# Side-chain replacements in a nanobody against a bacterial DUF86 protein

The target is a bacterial DUF86 domain-containing protein.

Target sequence: MLPEDKDAGFLWDIREASLDIIEFTSGRTFNEFESNKMVRFAVERQILVIGEAAKGISSALKVKTPGIPWGAIIAQRNILAHEYGEILVERVWRVAKDNIPELLKQIEPFIPDMPE

Starting nanobody, numbered sequentially rather than by an antibody scheme: QVQLQESGGGLVMTGGSLRLSCAVSGRISSRLIVAWFRQAPGKEREFVSGMLWYVTITYSADSVKDRFTISRDKTKNTVYLQMNSLKPEDTAVYYCAATEKGYRIRRLSEEKYTYWGQGTQVTVSS

None of these binders has been made or tested, and all structures and binding effects are computed predictions.

## V to W at position 55, G to W at position 102, I to N at position 105

Could these replacements give the binder a tighter hold on the target? No, the predicted hold is looser, and the starting nanobody remains the template, the best design so far.

In the template, V55 of CDR2 rests against target P101 and L104. In CDR3, the backbones of G102 and I105 hydrogen-bond to target R15 and E108, respectively. The new design has no reliable placement on the target. The bulky tryptophans may crowd the interface, but no single replacement can be blamed.

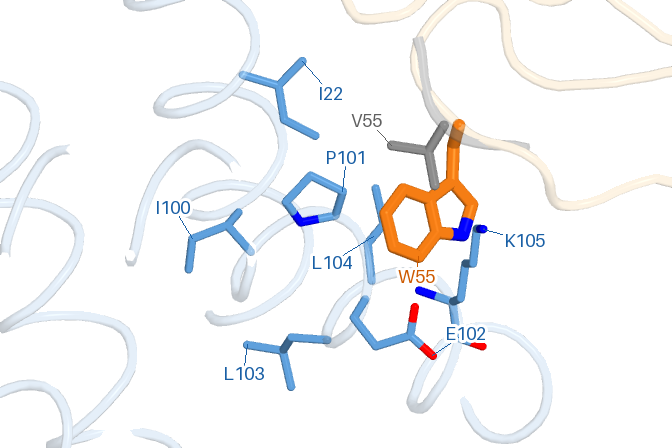
V to W at position 55, laid onto the template's pose near target P101, L104 and K105, with the old side chain gray, the new one orange and target residues blue. Each close-up shows one of several predicted models, with close polar atoms joined by dashes; some don't hold up in repeat predictions, and the text doesn't count them.

## S to N at position 30

Would this replacement be considered an affinity-maturing change? No, it erodes predicted affinity, and the template keeps serine.

S30 of CDR1 sits against target I22 and E23, hydrogen-bonding to E23 and to the backbone of L19. With asparagine, the binder's position becomes uncertain. An amide can also form hydrogen bonds, but it may be too large this close to the target helix.

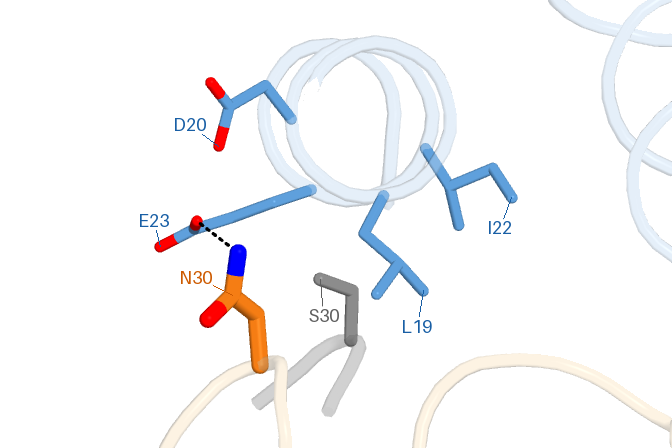
S to N at position 30, with target L19, D20, I22 and E23.

## I to V at position 105

How does this replacement change affinity for the target? The prediction is that it raises it, and this design becomes the template.

The binder's I105 lies against target E108 and bonds to it through the backbone. Valine, one carbon shorter, only grazes E108, and the hydrogen bond disappears. The contacts alone do not explain the gain.

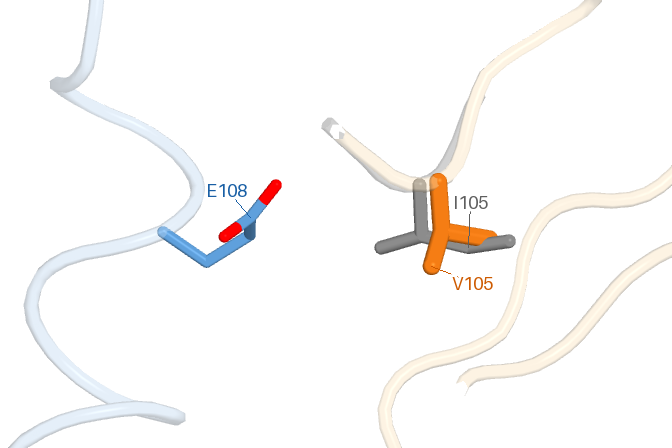
I to V at position 105, beside target E108.

## R to L at position 106

Could this replacement tighten the binder's grip? No, the modelled grip is far looser, so arginine stays.

R106 of CDR3 forms a salt bridge with target D113. Leucine cannot pair with a carboxylate, and no dependable pose emerges. This acidic stretch of the target probably favors a positively charged partner.

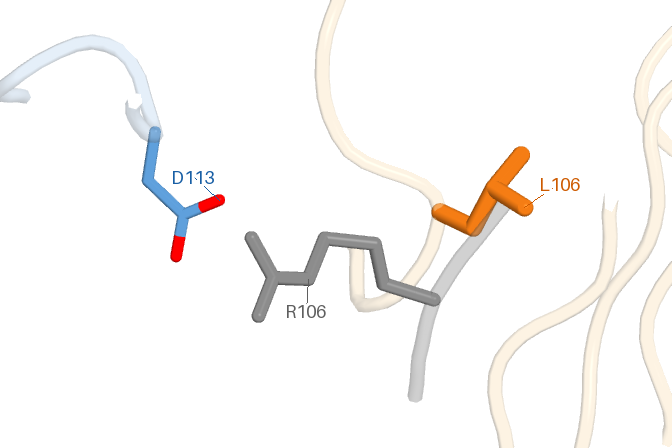
R to L at position 106, beside target D113.

## L to I at position 52

Would this replacement mature the binder's affinity? No, predicted affinity falls sharply, and the template is unchanged.

L52 of CDR2 makes only glancing contact with target L19 and L104, yet with isoleucine the binder finds no clear seat. Such light contact does not account for the loss. Branching nearer the backbone might disturb the loop's shape.

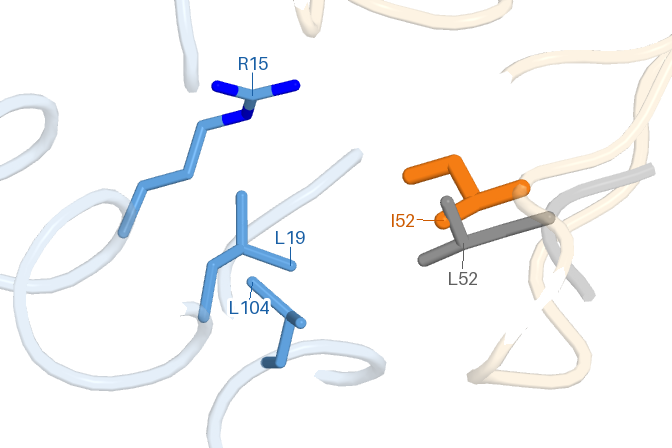
L to I at position 52, with target R15, L19 and L104.

## S to Y at position 30

What does this replacement do to affinity? It is expected to lower it greatly, and serine is retained.

Tyrosine keeps a hydroxyl but carries it at the end of a large ring, poorly placed to repeat serine's bonds to target L19 and E23. The complex cannot be modelled with confidence. As with asparagine, lack of room is a plausible cause.

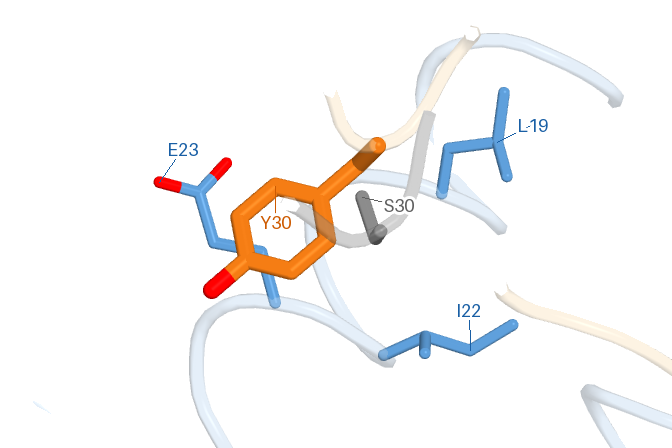
S to Y at position 30, with target L19, I22 and E23.

## S to R at position 30, R to K at position 31, R to F at position 104

Could this combination give the binder a firmer hold? No, the computed hold is much weaker, and the template stands.

Besides enlarging position 30, it shortens R31, which forms salt bridges with target E16 and D20 and leans on L19. It also removes binder R104, which touches target W12 and I111, bonds to the backbones of E108 and I111, and pairs with E108 and D113. No trustworthy pose remains, and any of the replacements could be responsible.

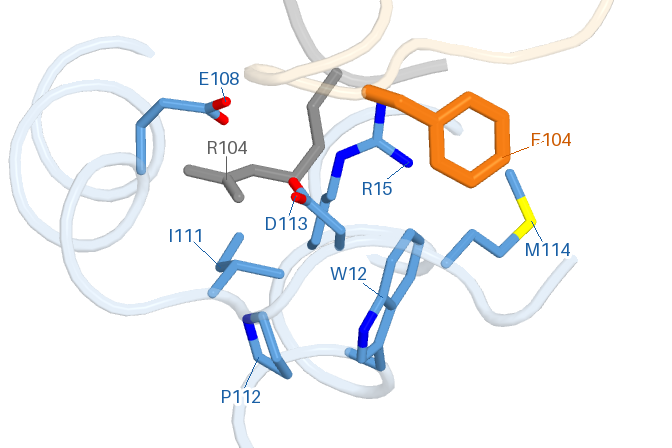
R to F at position 104, laid onto the template's pose near target W12, R15, E108, I111 and D113.

## I to A at position 57

Would this replacement count as affinity maturation? No, it severely erodes predicted affinity, so isoleucine stays.

I57 of CDR2 lies across target L104, K105 and E108. With alanine, the binder has no settled position. A lone methyl group probably cannot cover the nonpolar surface offered by the leucine and the stems of its charged neighbors.

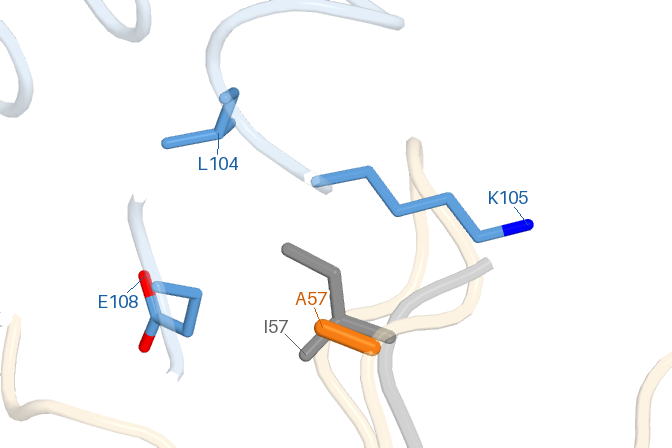
I to A at position 57, with target L104, K105 and E108.

## R to Y at position 104

How does this replacement affect affinity? The prediction is a steep drop, and the template keeps arginine.

Tyrosine gives up the binder's salt bridges from this position to target E108 and D113, and the pose becomes unreliable. Charge is one possible cause, and another is that a broad, rigid ring fits poorly beside target W12 and I111.

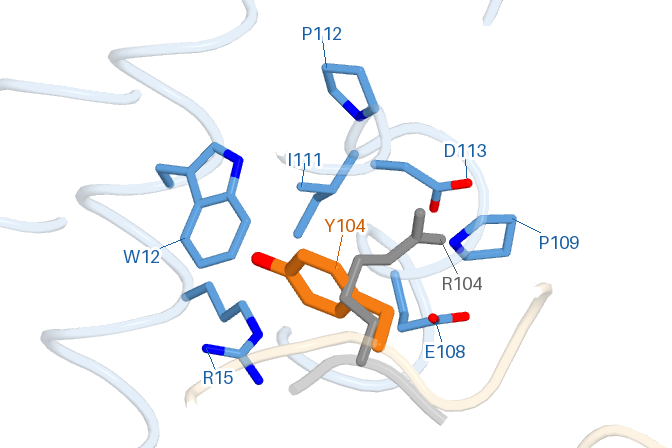
R to Y at position 104, with target W12, R15, E108, I111 and D113.

## S to Y at position 30, R to Y at position 31, T to Y at position 56

Could these tyrosines strengthen the hold on the target? No, the predicted hold is far looser, and none is carried forward.

They displace the hydrogen-bonding S30, the salt-bridging R31 and CDR2's T56, which merely brushes target K105. No convincing complex results. Tyrosine at position 30 is already very costly alone, so this design says little about the other positions.

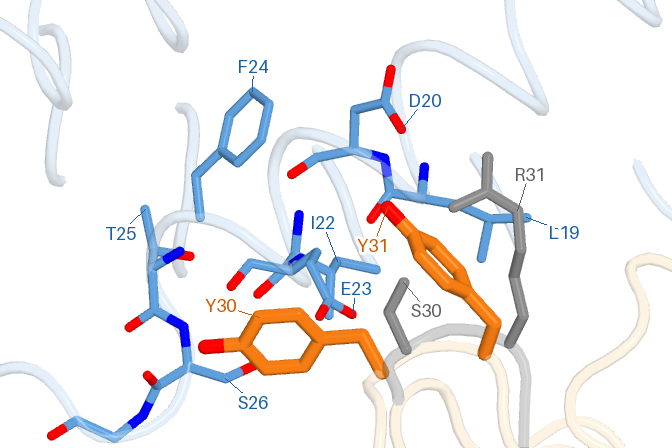
S to Y at position 30 and R to Y at position 31, laid onto the template's pose near target L19, D20, I22 and E23.

## R to L at position 104

Would this replacement be an affinity-maturing change? Yes, it is predicted to mature affinity, and the design becomes the template.

Leucine loses arginine's salt bridges and hydrogen bonds, but keeps its packing against target W12 and I111 and adds R15. Nearby, the backbone of binder V105 regains the bond to target E108, and binder R106 bonds to the backbone of target I111. Positive charge is therefore dispensable at position 104. A compact nonpolar side chain seems to fit here while letting its neighbors make polar contacts, which suggests that tyrosine's difficulty is shape.

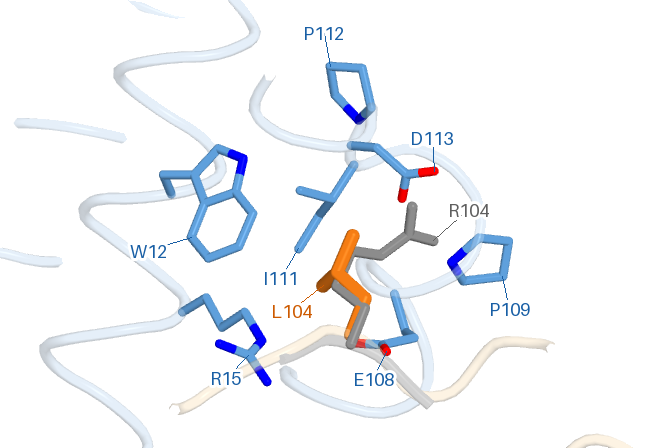
R to L at position 104, with target W12, R15, E108, I111 and D113.

## L to M at position 104

How does this replacement change affinity? It is expected to lower it drastically, so leucine stays.

Methionine is also nonpolar, but the design yields no credible pose. Hydrophobicity alone appears insufficient. Methionine may miss leucine's branched fit against target W12, R15 and I111, while also lacking arginine's compensating polar bonds.

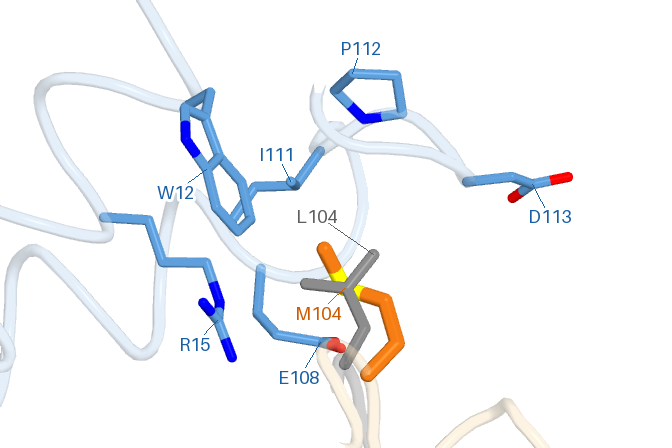
L to M at position 104, with target W12, R15 and I111.

## S to A at position 30, Y to M at position 54, Y to L at position 113

Could these replacements give the binder a tighter hold? Yes, the modelled hold is tighter, and all of them enter the template.

A30 loses serine's side-chain hydrogen bonds and its contact with target L19, but still meets I22 and E23 and keeps its backbone bond to E23. In CDR2, M54 retains tyrosine's contact with target I22 but lets go of S26. Binder position 113 makes no lasting target contact before or after. Elsewhere, binder R107 settles against target D113, while binder V105 loses its bond to E108.

The gain cannot be assigned to one replacement. Still, the design suggests that small size matters more than a hydroxyl at position 30.

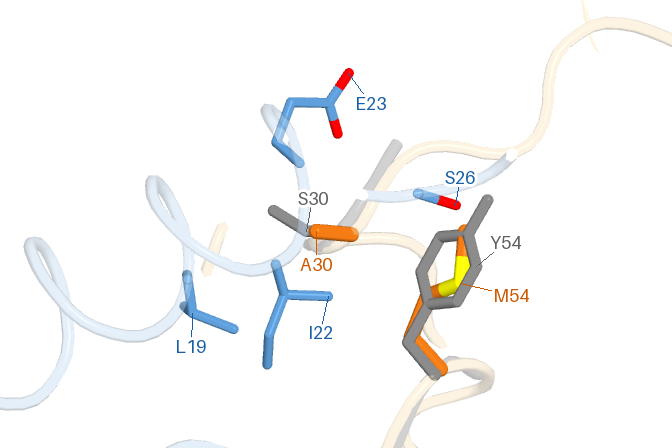
S to A at position 30 and Y to M at position 54, with target L19, I22, E23 and S26.

## V to D at position 55

Would this replacement improve affinity? No, computed affinity is much lower, and valine is kept.

The binder's V55 nestles against target P101, L104 and K105. Aspartate still touches P101 and L104 but loses K105, despite their opposite charges, and binder A30 slips off target I22. Placing a carboxylate on this largely nonpolar patch probably sheds water without a salt bridge to repay the cost.

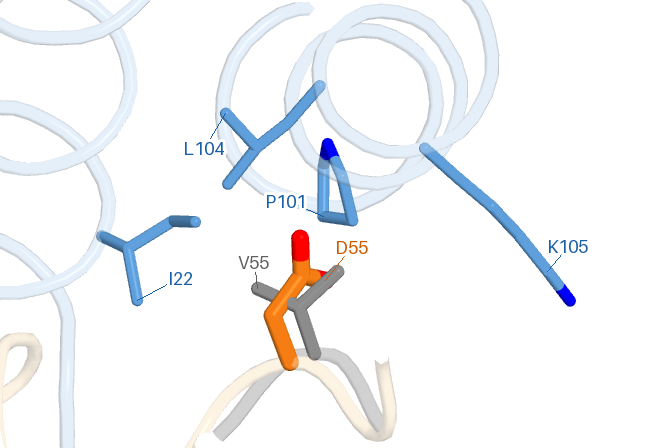
V to D at position 55, with target I22, P101, L104 and K105.

## V to E at position 55, R to N at position 106, R to H at position 107

What does this combination do to affinity? It is predicted to cut it heavily, leaving the template as it is.

E55 keeps none of valine's contacts steadily. In the template, R106 pairs with target E108 and bonds to the backbones of E108 and I111, whereas N106 makes no stable contact. H107 touches target D113 just as arginine does. The losses echo the single replacements at positions 55 and 106, though their shares cannot be separated.

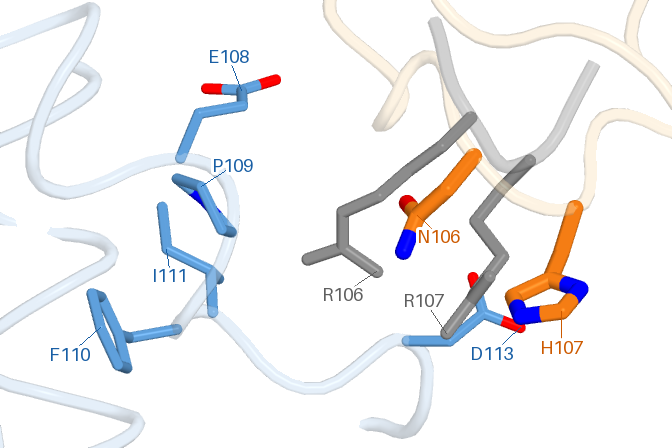
R to N at position 106 and R to H at position 107, with target E108, I111 and D113.

## I to A at position 57, V to K at position 105, R to K at position 107

Could this set tighten the hold on the target? No, the expected hold is far looser, and the template is retained.

In the template, binder V105 skims target E108 and binder R107 rests on target D113. Lysines could in principle pair with these acids, but the design has no well-defined pose. Trimming I57 is highly damaging alone, so the lysines' own effects remain unknown.

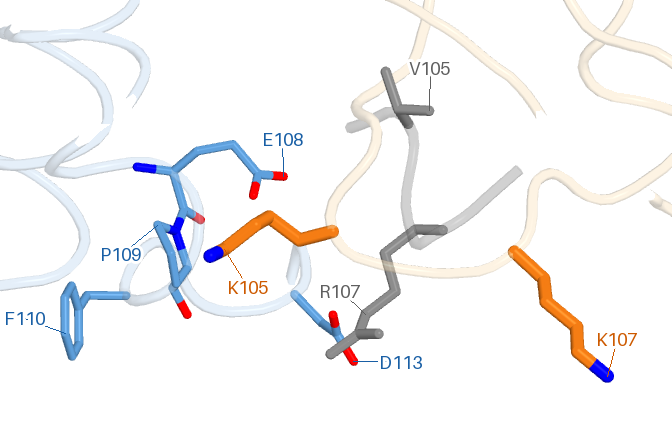
V to K at position 105 and R to K at position 107, laid onto the template's pose near target E108 and D113.

## T to D at position 56

Would this replacement mature affinity? No, predicted affinity stays about flat, and the template keeps threonine.

The binder's T56 now has no persistent target contact, and aspartate only just reaches target K105. This position probably remains exposed to water, which would explain why it tolerates a charge that neighboring position 55 does not.

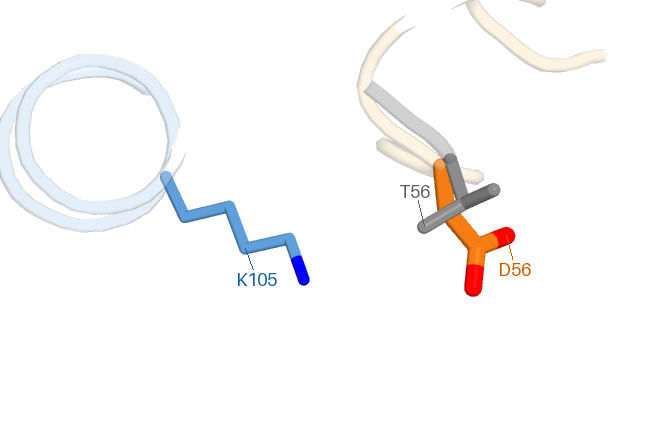
T to D at position 56, beside target K105.

## The resulting nanobody

The best design overall carries S to A at position 30, Y to M at position 54, R to L at position 104, I to V at position 105 and Y to L at position 113. It is predicted to bind far better than the starting nanobody, with moderate confidence in the modelled interface.

Its sequence is: QVQLQESGGGLVMTGGSLRLSCAVSGRISARLIVAWFRQAPGKEREFVSGMLWMVTITYSADSVKDRFTISRDKTKNTVYLQMNSLKPEDTAVYYCAATEKGYLVRRLSEEKLTYWGQGTQVTVSS

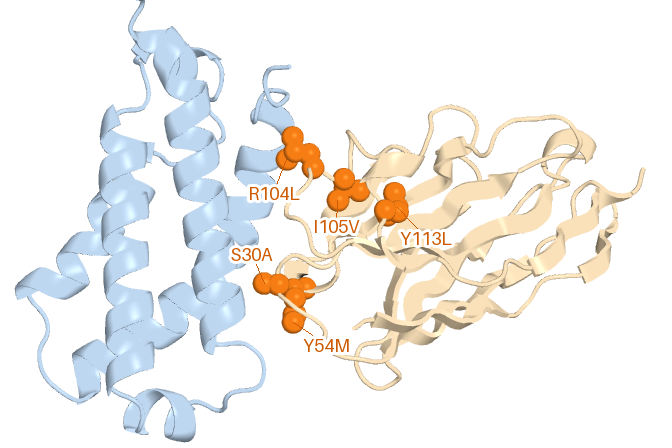
The whole final complex, with the target pale blue, the binder pale orange and side chains that differ from the start as orange spheres.

## What this target wants from a binder

In CDR1, the predictions favor a small residue at position 30 against target I22 and E23. Arginine at position 31 pairs with target E16 and D20, although it is never replaced alone.

In CDR2, they favor nonpolar packing: M54 on target I22, V55 on target P101, L104 and K105, and I57 on target L104, K105 and E108. Position 52 prefers leucine to isoleucine, while position 56 accepts aspartate.

In CDR3, the backbones of G102 and Y103 bond to target R15. The predictions favor leucine at position 104 against target W12, R15 and I111, valine over isoleucine at position 105, and arginine at position 106 facing the acidic stretch from target E108 to D113.

They argue against bulk at position 30, acids at position 55, alanine at position 57, aromatic rings or methionine at position 104, and removing the charge at position 106.